# Reading an antibody interface, mutant by mutant

Our starting design is an antibody Fv that sits against a helical face of a DUF4304 domain-containing protein from a Myxococcales bacterium. Every structure and binding effect here is inferred by computation rather than observed.

The target: MPAPQAQDHHPDQILDFLAKRGFDGLRARKRGTAVIVESGPHSEPLNHFRVRRDTVHLWRLDFADHRGRWESTLFRGQLDALLEIVVSQFPWTISNPERI

The starting Fv: VH: DVQLQESGPSLVKPSQTLSLTCSVTGDSVSRHLWSWIRKFPGNRLEYMGYVNSSGKTAYNPSLKSRISITRDTSKNQYYLDLNSVTTEDTATYYCANFRNSYWGQGTLVTVSA VL: DIVLTQSPATLSVTPGNSVSLSCRASQSVSSVLHWYQQKSHESPRLLIKYASALESGIPSRFRGRGRGTRFRLSINSVETEDFGMYFCQQSRENPDTFGGGTKLEIK

Backbone model:
């Protein structure tokens, strides 16, 4: 079965989660089954991570490498659980220096 | 499942500090957001503030000089202190977690001489 | 502070009919707006998060839509258990704010 598309509310849900935990200055956008979290000027965006739907209820987590390519992790779970992993275990991936 | 329960006095005199405890089971107060919300007579709801997973707080500016939200991770509790209360602080007080998916039962606090 | 204005203040409906409740924000809240139901002597119950996402355990007759400053909650085929107060809440900017509520009552 193909993975479901990301929905219109997912970017704001992700940004709200992150902002409430002190990670602001970020943008989120849908792309197919994924939501990409980025920062910086729109002309030169810096990708941080993405979450992509696997099933109706489950997501997967990928981090951007230094070249902007996606590196898959083994994390799979509900959206808020994956976001909690990012903020608690990998905060440096979204701690943009200009957002300090 | 996550459960929240408010406790504290139901009657507080004007000028005193209103102090409430929220006891949490099924999750840790060291994670997520933990909020206080109150409902005045006449069905008006007011968001008071929260404490986040790093222990930082955000308060409603209308309460900023009077409000303190703290937590005790060893007891899995978080607290509301509201200083210098007046009769206008009479309300039902609720504790709630992230995005208010889980609410306590609410506790009515009356401020009266 | 972002002001949320709910209308109508009271909505009388015969069970089985459908209704739509309005929430208007004084400035854009993007989609960071949530809907709650509160019955007498109960705590608020989250129905819809982020304008359109149905909370787990909430019947599919509840639907939310909107973005920016205009939001609606629809209830298809109202059931007797649906009567009570409905509040919208924005969490886009501190302080979070609530609308004044819409009372849904039996006609």
């Amino acid at each position: 079965m193909p993975a479901p598309q990301a929905q219109d509310h997912h970017p704001d849900q992700i940004l709200d989660f992150l902002a409430k935990r002190g990670f602001d200055g970020l943008r989120a956008r849908k792309r197919g089954t994924a939501v990409i979290v980025e920062s910086g000027p729109h002309s030169e965006p810096l990708n941080h991570f993405r979450v992509r739907r696997d099933t109706v209820h489950l997501w997967r987590l990928d981090f951007a490498d230094h070249r902007g390519r996606w590196e898959s992790t083994l994390f799979r779970g509900q959206l808020d659980a994956l976001l909690e992993i990012v903020v608690s275990q990998f905060p440096w991936t979204i701690s943009n220096p200009e957002r300090i | 499942d996550v459960q929240l329960q408010e406790s504290g006095p139901s009657l507080v005199k004007p000028s005193q500090t209103l102090s409430l405890t929220c006891s949490v089971t099924g999750d840790s107060v060291s994670r997520h957001l933990w909020s206080w919300i109150r409902k005045f007579p006449g069905n008006r709801l007011e968001y008071m503030g929260y404490v986040n997973s790093s222990g930082k707080t955000a308060y409603n500016p209308s309460l900023k000089s009077r409000i303190s939200i703290t937590r005790d991770t060893s007891k899995n509790q978080y607290y509301l202190d509201l200083n210098s209360v007046t009769t206008e602080d009479t309300a039902t007080y609720y504790c709630a977690n992230f995005r208010n998916s889980y609410w306590g039962q609410g506790t009515l606090v009356t401020v009266s001489a | 502070d972002i002001v949320l204005t709910q209308s109508p203040a009271t909505l009388s409906v015969t069970p089985g009919n459908s209704v739509s409740l309005s929430c208007r924000a004084s400035q854009s809240v993007s989609s960071v707006l949530h809907w709650y139901q509160q019955k007498s002597h109960e705590s608020p119950r989250l129905l819809i998060k982020y304008a359109s996402a149905l909370e787990s355990g909430i019947p599919s007759r509840f639907r939310g839509r909107g973005r920016g400053t205009r939001f609606r909650l629809s209830i298809n085929s109202v059931e007797t258990e649906d009567f009570g107060m409905y509040f919208c809440q924005q969490s886009r900017e501190n302080p979070d704010t609530f609308g004044g509520g819409t009372k849904l009552e039996i006609k």

Numbering is sequential along each chain. H: and L: mark the antibody's heavy and light chains, and target residues have no prefix.

The light chain covers His9, Asp12, Gln13 and Asp16, with L:Tyr50 lying across them. L:Ser30 and L:Ser31 hydrogen-bond to Asp12, which also forms a salt bridge with the framework residue L:Arg67. Further along, H:Leu33, H:Tyr50, H:Asn52 and L:Ser91 gather around Lys20, while H:Arg99 pairs with Asp80. We compare each mutant with the reference, the best design so far, beginning with this one.

## Mutant 1

In CDR-H1, H:Arg31 has no lasting target contact, and in CDR-H2, H:Ser53 only grazes Arg21. How would you characterise the predicted outcome of H:Arg31Tyr + H:Ser53Gly?

Binding is predicted to be impaired, and no reliable pose emerges. The old contacts do not explain the loss.

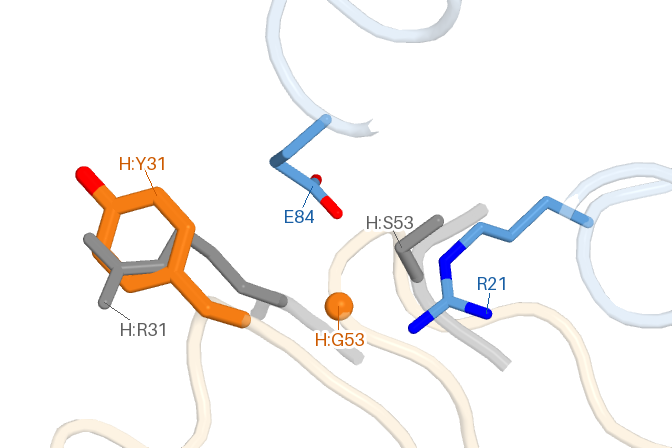
H:Arg31Tyr + H:Ser53Gly near Arg21 and Glu84, with old side chains gray, new ones orange and target residues blue. Throughout, dashed lines are the polar contacts of just the one model drawn; some don't hold up in repeat predictions, and the text doesn't count them.

## Mutant 2

H:Asn52 hydrogen-bonds to the backbone of Lys20, and L:Ser30 in CDR-L1 to Asp12. Is predicted binding better after H:Asn52Asp + L:Ser30Gly, or not?

It is far worse, with no dependable placement. Aspartate lacks asparagine's hydrogen-bond donor and glycine lacks serine's hydroxyl, so both bonds may be lost.

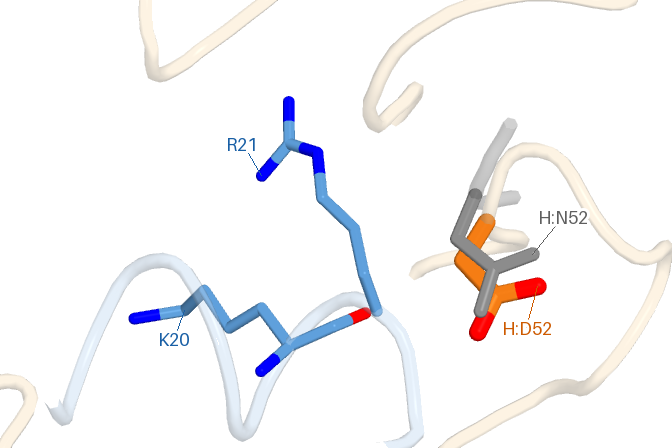
H:Asn52Asp beside Lys20 and Arg21.

## Mutant 3

H:Leu33 in CDR-H1 rests against Lys20, while H:Phe98 in CDR-H3 skims Arg21. Does H:Leu33Phe + H:Phe98Tyr weaken predicted binding?

Yes, greatly, and the pose becomes uncertain. Both side chains grow, which could crowd Lys20 and Arg21, but we cannot separate their effects here.

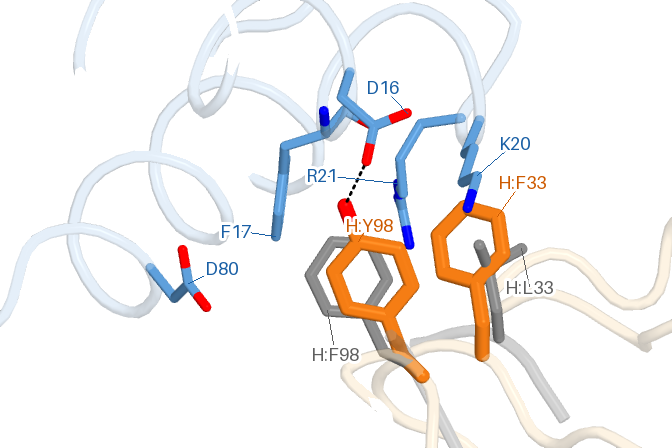
H:Leu33Phe + H:Phe98Tyr with Asp16, Phe17, Lys20, Arg21 and Asp80.

## Mutant 4

In CDR-L3, L:Ser91 hydrogen-bonds to Lys20 through its own backbone, and L:Asp96 brushes the same lysine. Is L:Ser91Arg + L:Asp96Tyr expected to enhance affinity or reduce it?

It is expected to reduce it sharply, leaving no convincing pose. Adding bulk and positive charge while removing an acid plausibly makes a poor home for lysine.

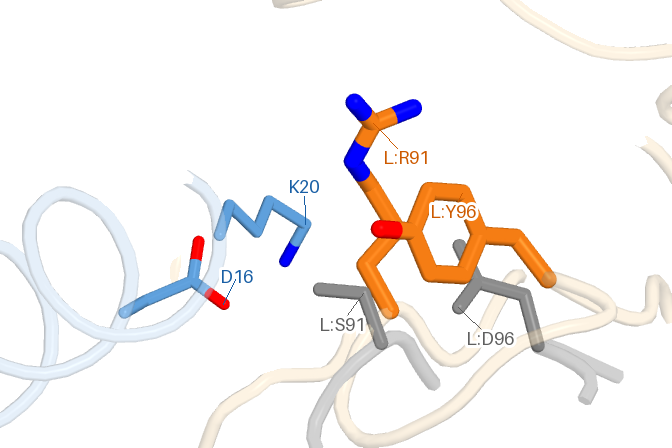
L:Ser91Arg + L:Asp96Tyr near Asp16 and Lys20.

## Mutant 5

H:Phe98 skims Arg21, and L:Ser31 bonds to Asp12 through both backbone and side chain. Hypothetically, would H:Phe98Tyr + L:Ser31Met make binding worse or better?

Better, by prediction, so this becomes the reference. L:Met31 keeps the backbone bond and lies against Asp8, His9 and Asp12, while H:Tyr98 only grazes Asp16. The broader packing may outweigh losing the serine hydroxyl and the L:Arg67 bridge to Asp12, though neither mutation is tested alone. Since H:Tyr98 is tolerated here, H:Leu33Phe becomes the likelier problem in mutant 3.

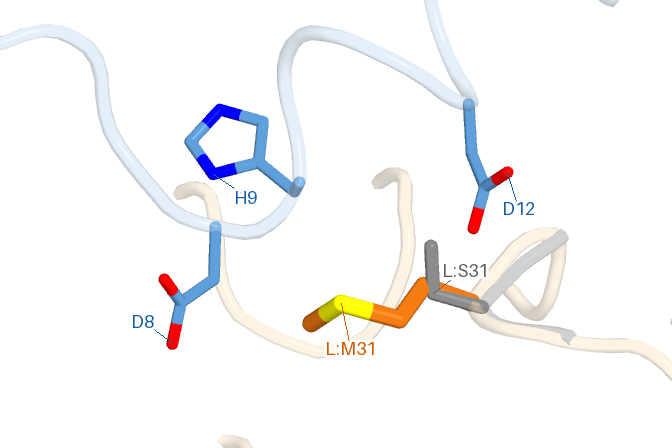
L:Ser31Met with Asp8, His9 and Asp12.

## Mutant 6

H:Leu33 leans on Lys20, and L:Met31 covers Asp8, His9 and Asp12. What outcome would you predict for H:Leu33Phe + L:Met31Tyr?

Modelled binding is severely impaired, with no settled pose. Rigid rings may fit poorly where aliphatic chains sat, and H:Leu33Phe again falls under suspicion.

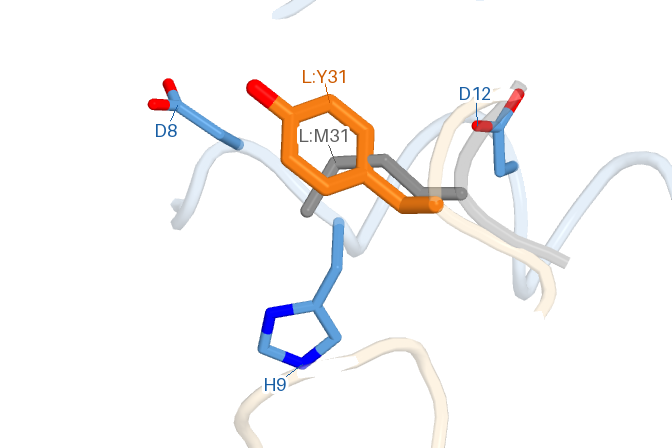
L:Met31Tyr beside Asp8, His9 and Asp12.

## Mutant 7

Both H:Leu33 and the backbone of L:Ser91 contact Lys20. After H:Leu33Ile + L:Ser91Arg, is computed binding better, or not?

It is much worse, and the Fv cannot be placed reliably. Isoleucine branches closer to the backbone than leucine, and arginine brings bulk beside the lysine. Either could disturb the fit.

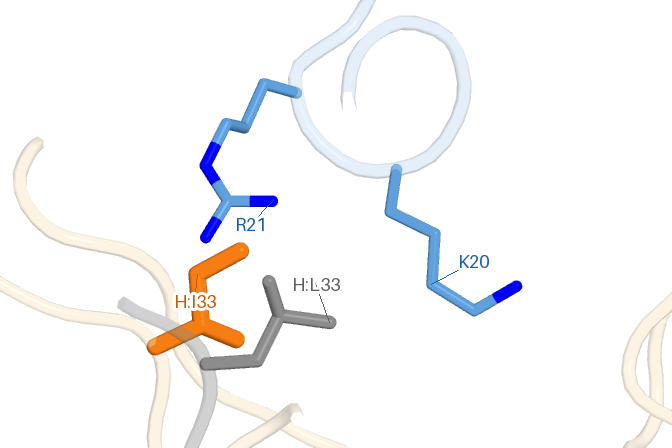
H:Leu33Ile laid onto the earlier design's pose, near Lys20 and Arg21.

## Mutant 8

H:His32 lightly touches Arg21 and Glu84, and L:Ser52 in CDR-L2 just reaches His9. Does H:His32Asn + L:Ser52Glu weaken modelled binding?

No, it strengthens it, and both mutations enter the reference. L:Glu52 packs against His9 and hydrogen-bonds to its side chain and backbone, while H:Asn32 stays peripheral. Glutamate's reach and hydrogen-bond acceptors are the likelier explanation, although the mutations arrive together.

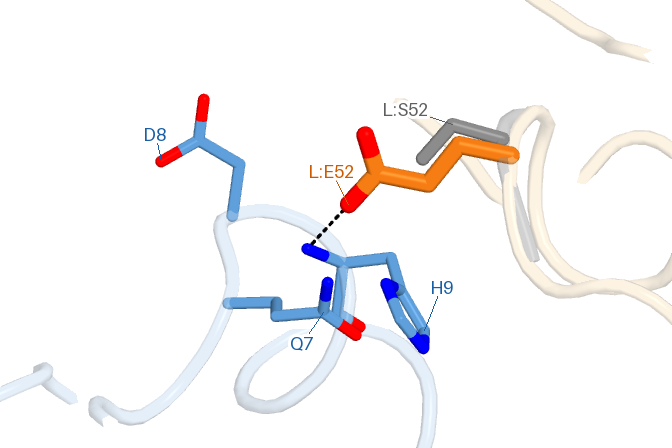
L:Ser52Glu with Gln7, Asp8 and His9.

## Mutant 9

H:Leu33 now rests on both Lys20 and Arg21, and L:Ser91 retains its backbone bond to Lys20. Should we expect H:Leu33Gln + L:Ser91Met to raise affinity or lower it?

We expect it to fall steeply, and no trustworthy pose appears. Leucine's shape may suit the hydrocarbon stems of these basic residues. Methionine is uncharged, so any trouble at L:91 could be a matter of size.

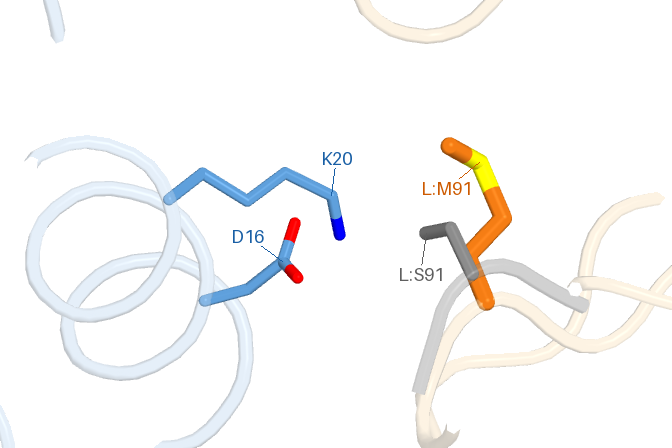
L:Ser91Met near Asp16 and Lys20.

## Mutant 10

L:Tyr50 in CDR-L2 spans His9, Gln13 and Asp16, hydrogen-bonding to the last, while L:Asp96 brushes Lys20. Would L:Tyr50Leu + L:Asp96Tyr hypothetically make a worse binder or a better one?

A far worse one, in the prediction, with no clear pose. Leucine may cover the helix less well than a flat ring, and the acid near Lys20 is also gone.

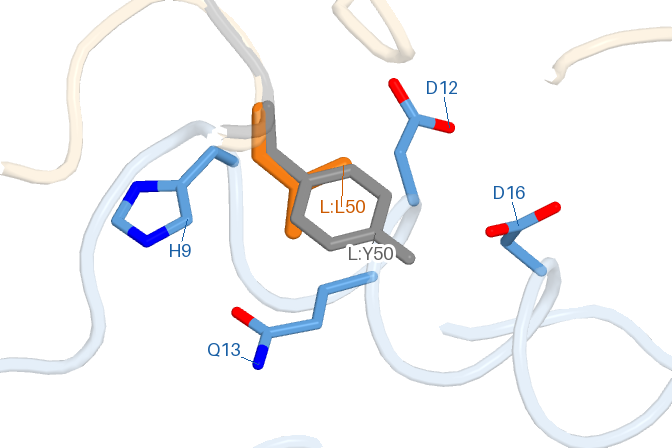
L:Tyr50Leu laid onto the earlier design's pose, with His9, Asp12, Gln13 and Asp16.

## Mutant 11

H:Asn52 bonds to the Lys20 backbone, and L:Glu52 holds His9. How would you describe predicted binding after H:Asn52Gly + L:Glu52Trp?

It is heavily impaired, and the placement is unresolved. Glycine has no side chain to reach the target, and tryptophan cannot accept hydrogen bonds as glutamate does, so both ends of the interface may suffer.

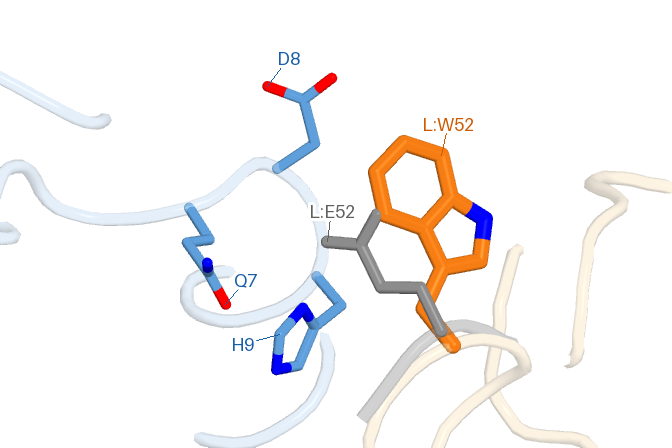
L:Glu52Trp beside Gln7, Asp8 and His9.

## Mutant 12

Take the same residues, H:Asn52 at Lys20 and L:Glu52 at His9. Is binding predicted to be better after H:Asn52Asp + L:Glu52Asp, or not?

It is predicted to be far worse, again without a reliable pose. The heavy chain loses a donor, and the shortened light-chain acid may fall short of His9. Chemically similar residues need not be interchangeable.

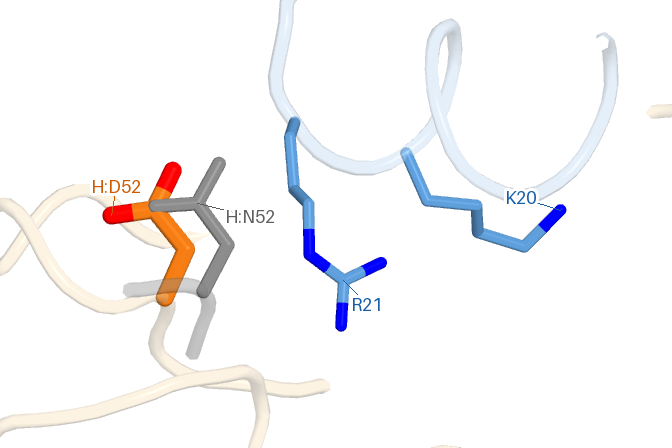
H:Asn52Asp laid onto the earlier design's pose, near Lys20 and Arg21.

## Mutant 13

H:Asn32 skirts Arg21 and Glu84, while H:Leu33 lies against Lys20 and Arg21. Does H:Asn32Gln + H:Leu33Arg weaken computed binding?

Yes, markedly, and no credible pose remains. Arginine could repel these basic neighbours, though the poor results with uncharged replacements suggest that losing leucine's shape also matters.

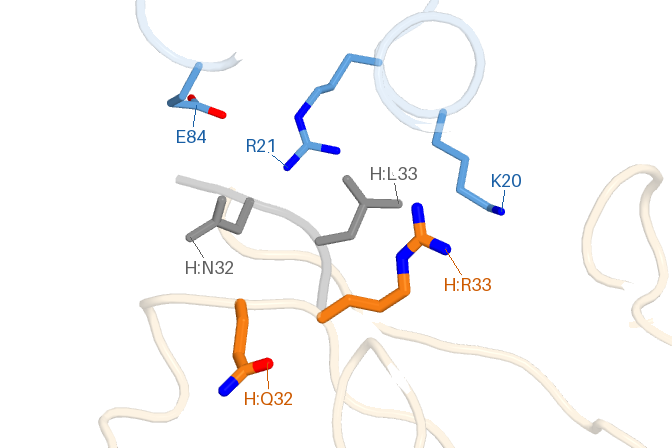
H:Asn32Gln + H:Leu33Arg with Lys20, Arg21 and Glu84.

## Mutant 14

L:Met31 covers Asp8, His9 and Asp12, and L:Glu52 bonds to His9. Is L:Met31Ser + L:Glu52Ser expected to enhance affinity or reduce it?

It is expected to reduce it. L:Ser31 regains its side-chain bond to Asp12 and L:Arg67 switches from Asp8 back to Asp12, but L:Ser52 scarcely reaches His9. With the heavy chain unchanged, this reversal supports the longer light-chain residues as a pair, probably for their hold around His9.

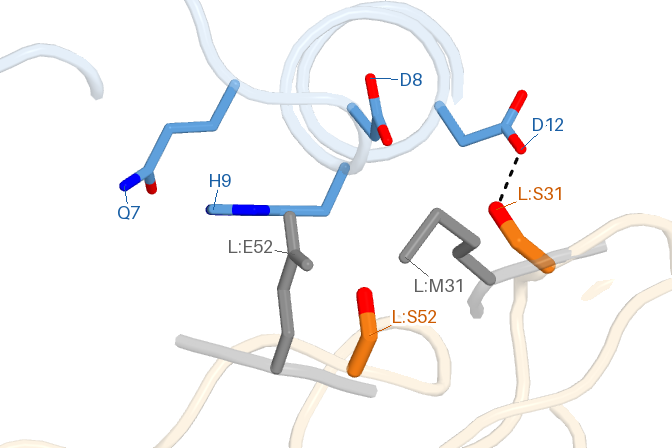
L:Met31Ser + L:Glu52Ser with Gln7, Asp8, His9 and Asp12.

## Mutant 15

L:Val32 in CDR-L1 packs against Asp12 and Asp16. L:Tyr50 spans His9, Gln13 and Asp16 and hydrogen-bonds to Asp16. Hypothetically, would L:Val32Ser + L:Tyr50Phe leave binding worse or better?

Predicted binding is better, giving a new reference. L:Phe50 covers His9, Asp12, Gln13 and Asp16 without the hydrogen bond, and L:Ser32 only grazes Asp12. L:Met31 stops packing against Asp12, and L:Ser91 loses its bond to Lys20.

Meanwhile, H:Tyr98 settles against Lys20 and Arg21, and H:Arg99 bonds to the Gln13 backbone. Together, the smaller side chains may let CDR-H3 sit closer.

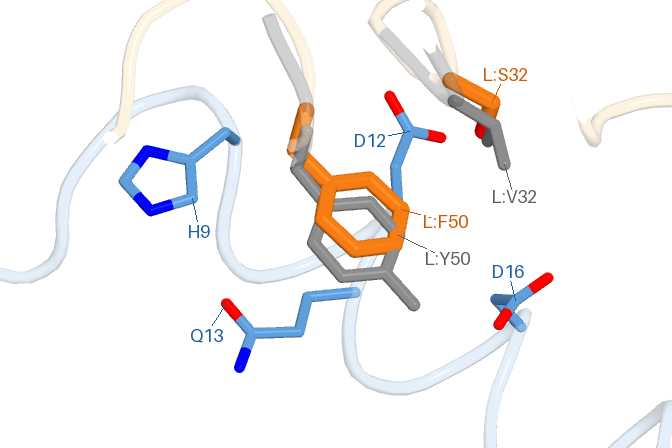
L:Val32Ser + L:Tyr50Phe with His9, Asp12, Gln13 and Asp16.

## Mutant 16

H:Tyr98 now packs against Phe17, Lys20 and Arg21 and hydrogen-bonds to Asp16 and the Phe17 backbone. L:Phe50 covers the helix from His9 to Asp16. How would you characterise the modelled outcome of H:Tyr98Phe + L:Phe50Leu?

Modelled binding is badly impaired, with no assured pose. One mutation removes a bonding hydroxyl and the other a broad ring, and either loss could be responsible.

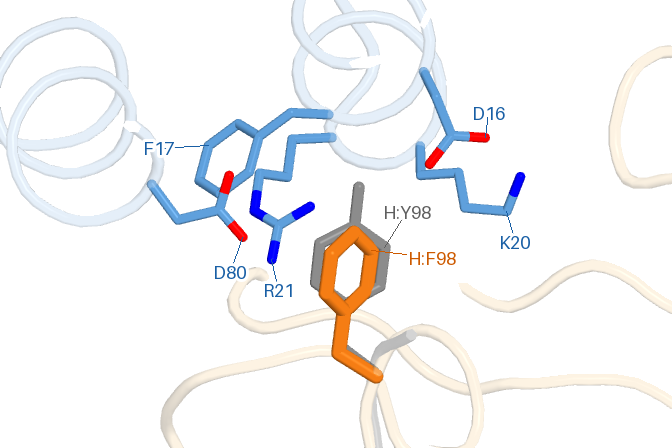
H:Tyr98Phe laid onto the earlier design's pose, with Asp16, Phe17, Lys20, Arg21 and Asp80.

## Mutant 17

H:Asn52 bonds to the Lys20 backbone, and H:Tyr98 engages Asp16, Phe17, Lys20 and Arg21. Is predicted binding better after H:Asn52Tyr + H:Tyr98Val, or not?

It is worse. H:Tyr52 packs against Lys20 and Arg21 and bonds to the Arg21 backbone. L:Met31 regains packing against Asp12, L:Ser91 bonds to Asp16, and L:Asp96 pairs with Lys20. However, H:Val98 makes no lasting contact and H:Arg99 releases Gln13. The gains apparently cannot replace the hold of CDR-H3.

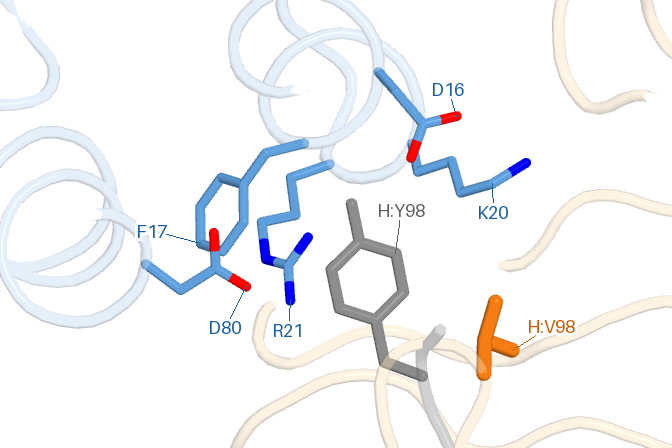
H:Tyr98Val with Asp16, Phe17, Lys20, Arg21 and Asp80.

## Mutant 18

H:Asn32 lightly touches Arg21 and Glu84, and L:Phe50 covers His9, Asp12, Gln13 and Asp16. Does H:Asn32Asp + L:Phe50Tyr weaken predicted binding?

Yes, it does. Yet H:Asp32 forms a salt bridge with Arg21, L:Asp96 forms another with Lys20, and L:Tyr50 keeps the packing while bonding to Asp16. These contacts do not explain the decline, though polar groups may pay more to shed water than they recover by pairing.

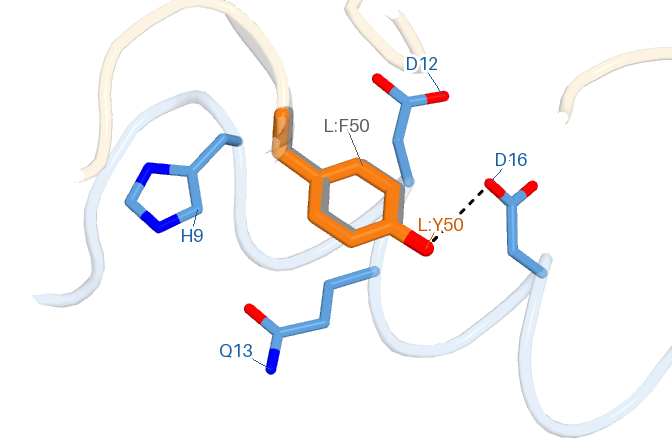
L:Phe50Tyr with His9, Asp12, Gln13 and Asp16.

## What does this target want?

The best design is mutant 15, carrying H:His32Asn + H:Phe98Tyr + L:Ser31Met + L:Val32Ser + L:Tyr50Phe + L:Ser52Glu. It is predicted to bind far better than the start, with moderate confidence in its interface.

Its sequence: VH: DVQLQESGPSLVKPSQTLSLTCSVTGDSVSRNLWSWIRKFPGNRLEYMGYVNSSGKTAYNPSLKSRISITRDTSKNQYYLDLNSVTTEDTATYYCANYRNSYWGQGTLVTVSA VL: DIVLTQSPATLSVTPGNSVSLSCRASQSVSMSLHWYQQKSHESPRLLIKFAEALESGIPSRFRGRGRGTRFRLSINSVETEDFGMYFCQQSRENPDTFGGGTKLEIK

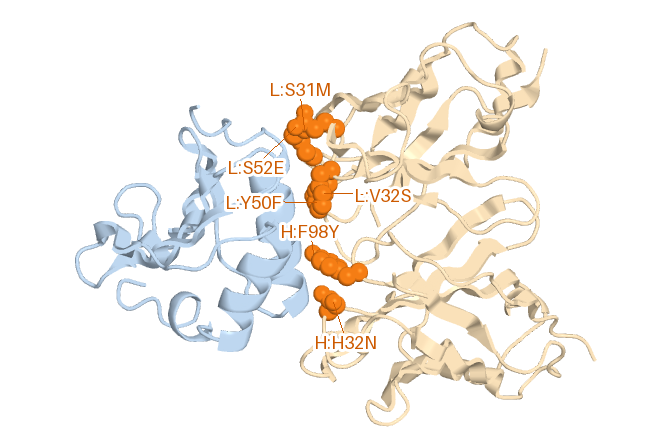
The whole final complex, with the target pale blue, the binder pale orange and side chains that differ from the start as orange spheres.

Around Asp8 and His9, the predictions favor reach: flexible methionine at L:31 and hydrogen-bonding glutamate at L:52, with L:Ala53 packing alongside. Across the helix they favor an aromatic ring at L:50, best as phenylalanine paired with a small serine at L:32. The target's acids meet arginines, with L:Arg67 at Asp8, L:Arg92 at Asp12 and H:Arg99 at Asp16 and Asp80. L:Ser30 adds a hydroxyl for Asp12.

Around Phe17, Lys20 and Arg21, they favor tyrosine at H:98, which both packs and hydrogen-bonds. H:Leu33 and H:Tyr50 supply packing against Lys20, and H:Asn52 supplies a donor for its backbone.

The predictions argue against replacing H:Leu33, enlarging L:Ser91, or placing leucine at L:50, tyrosine at L:96 or aspartate at H:52, though each warning rests on paired mutations. Overall, they favor close fit along the helix over simply adding polar contacts.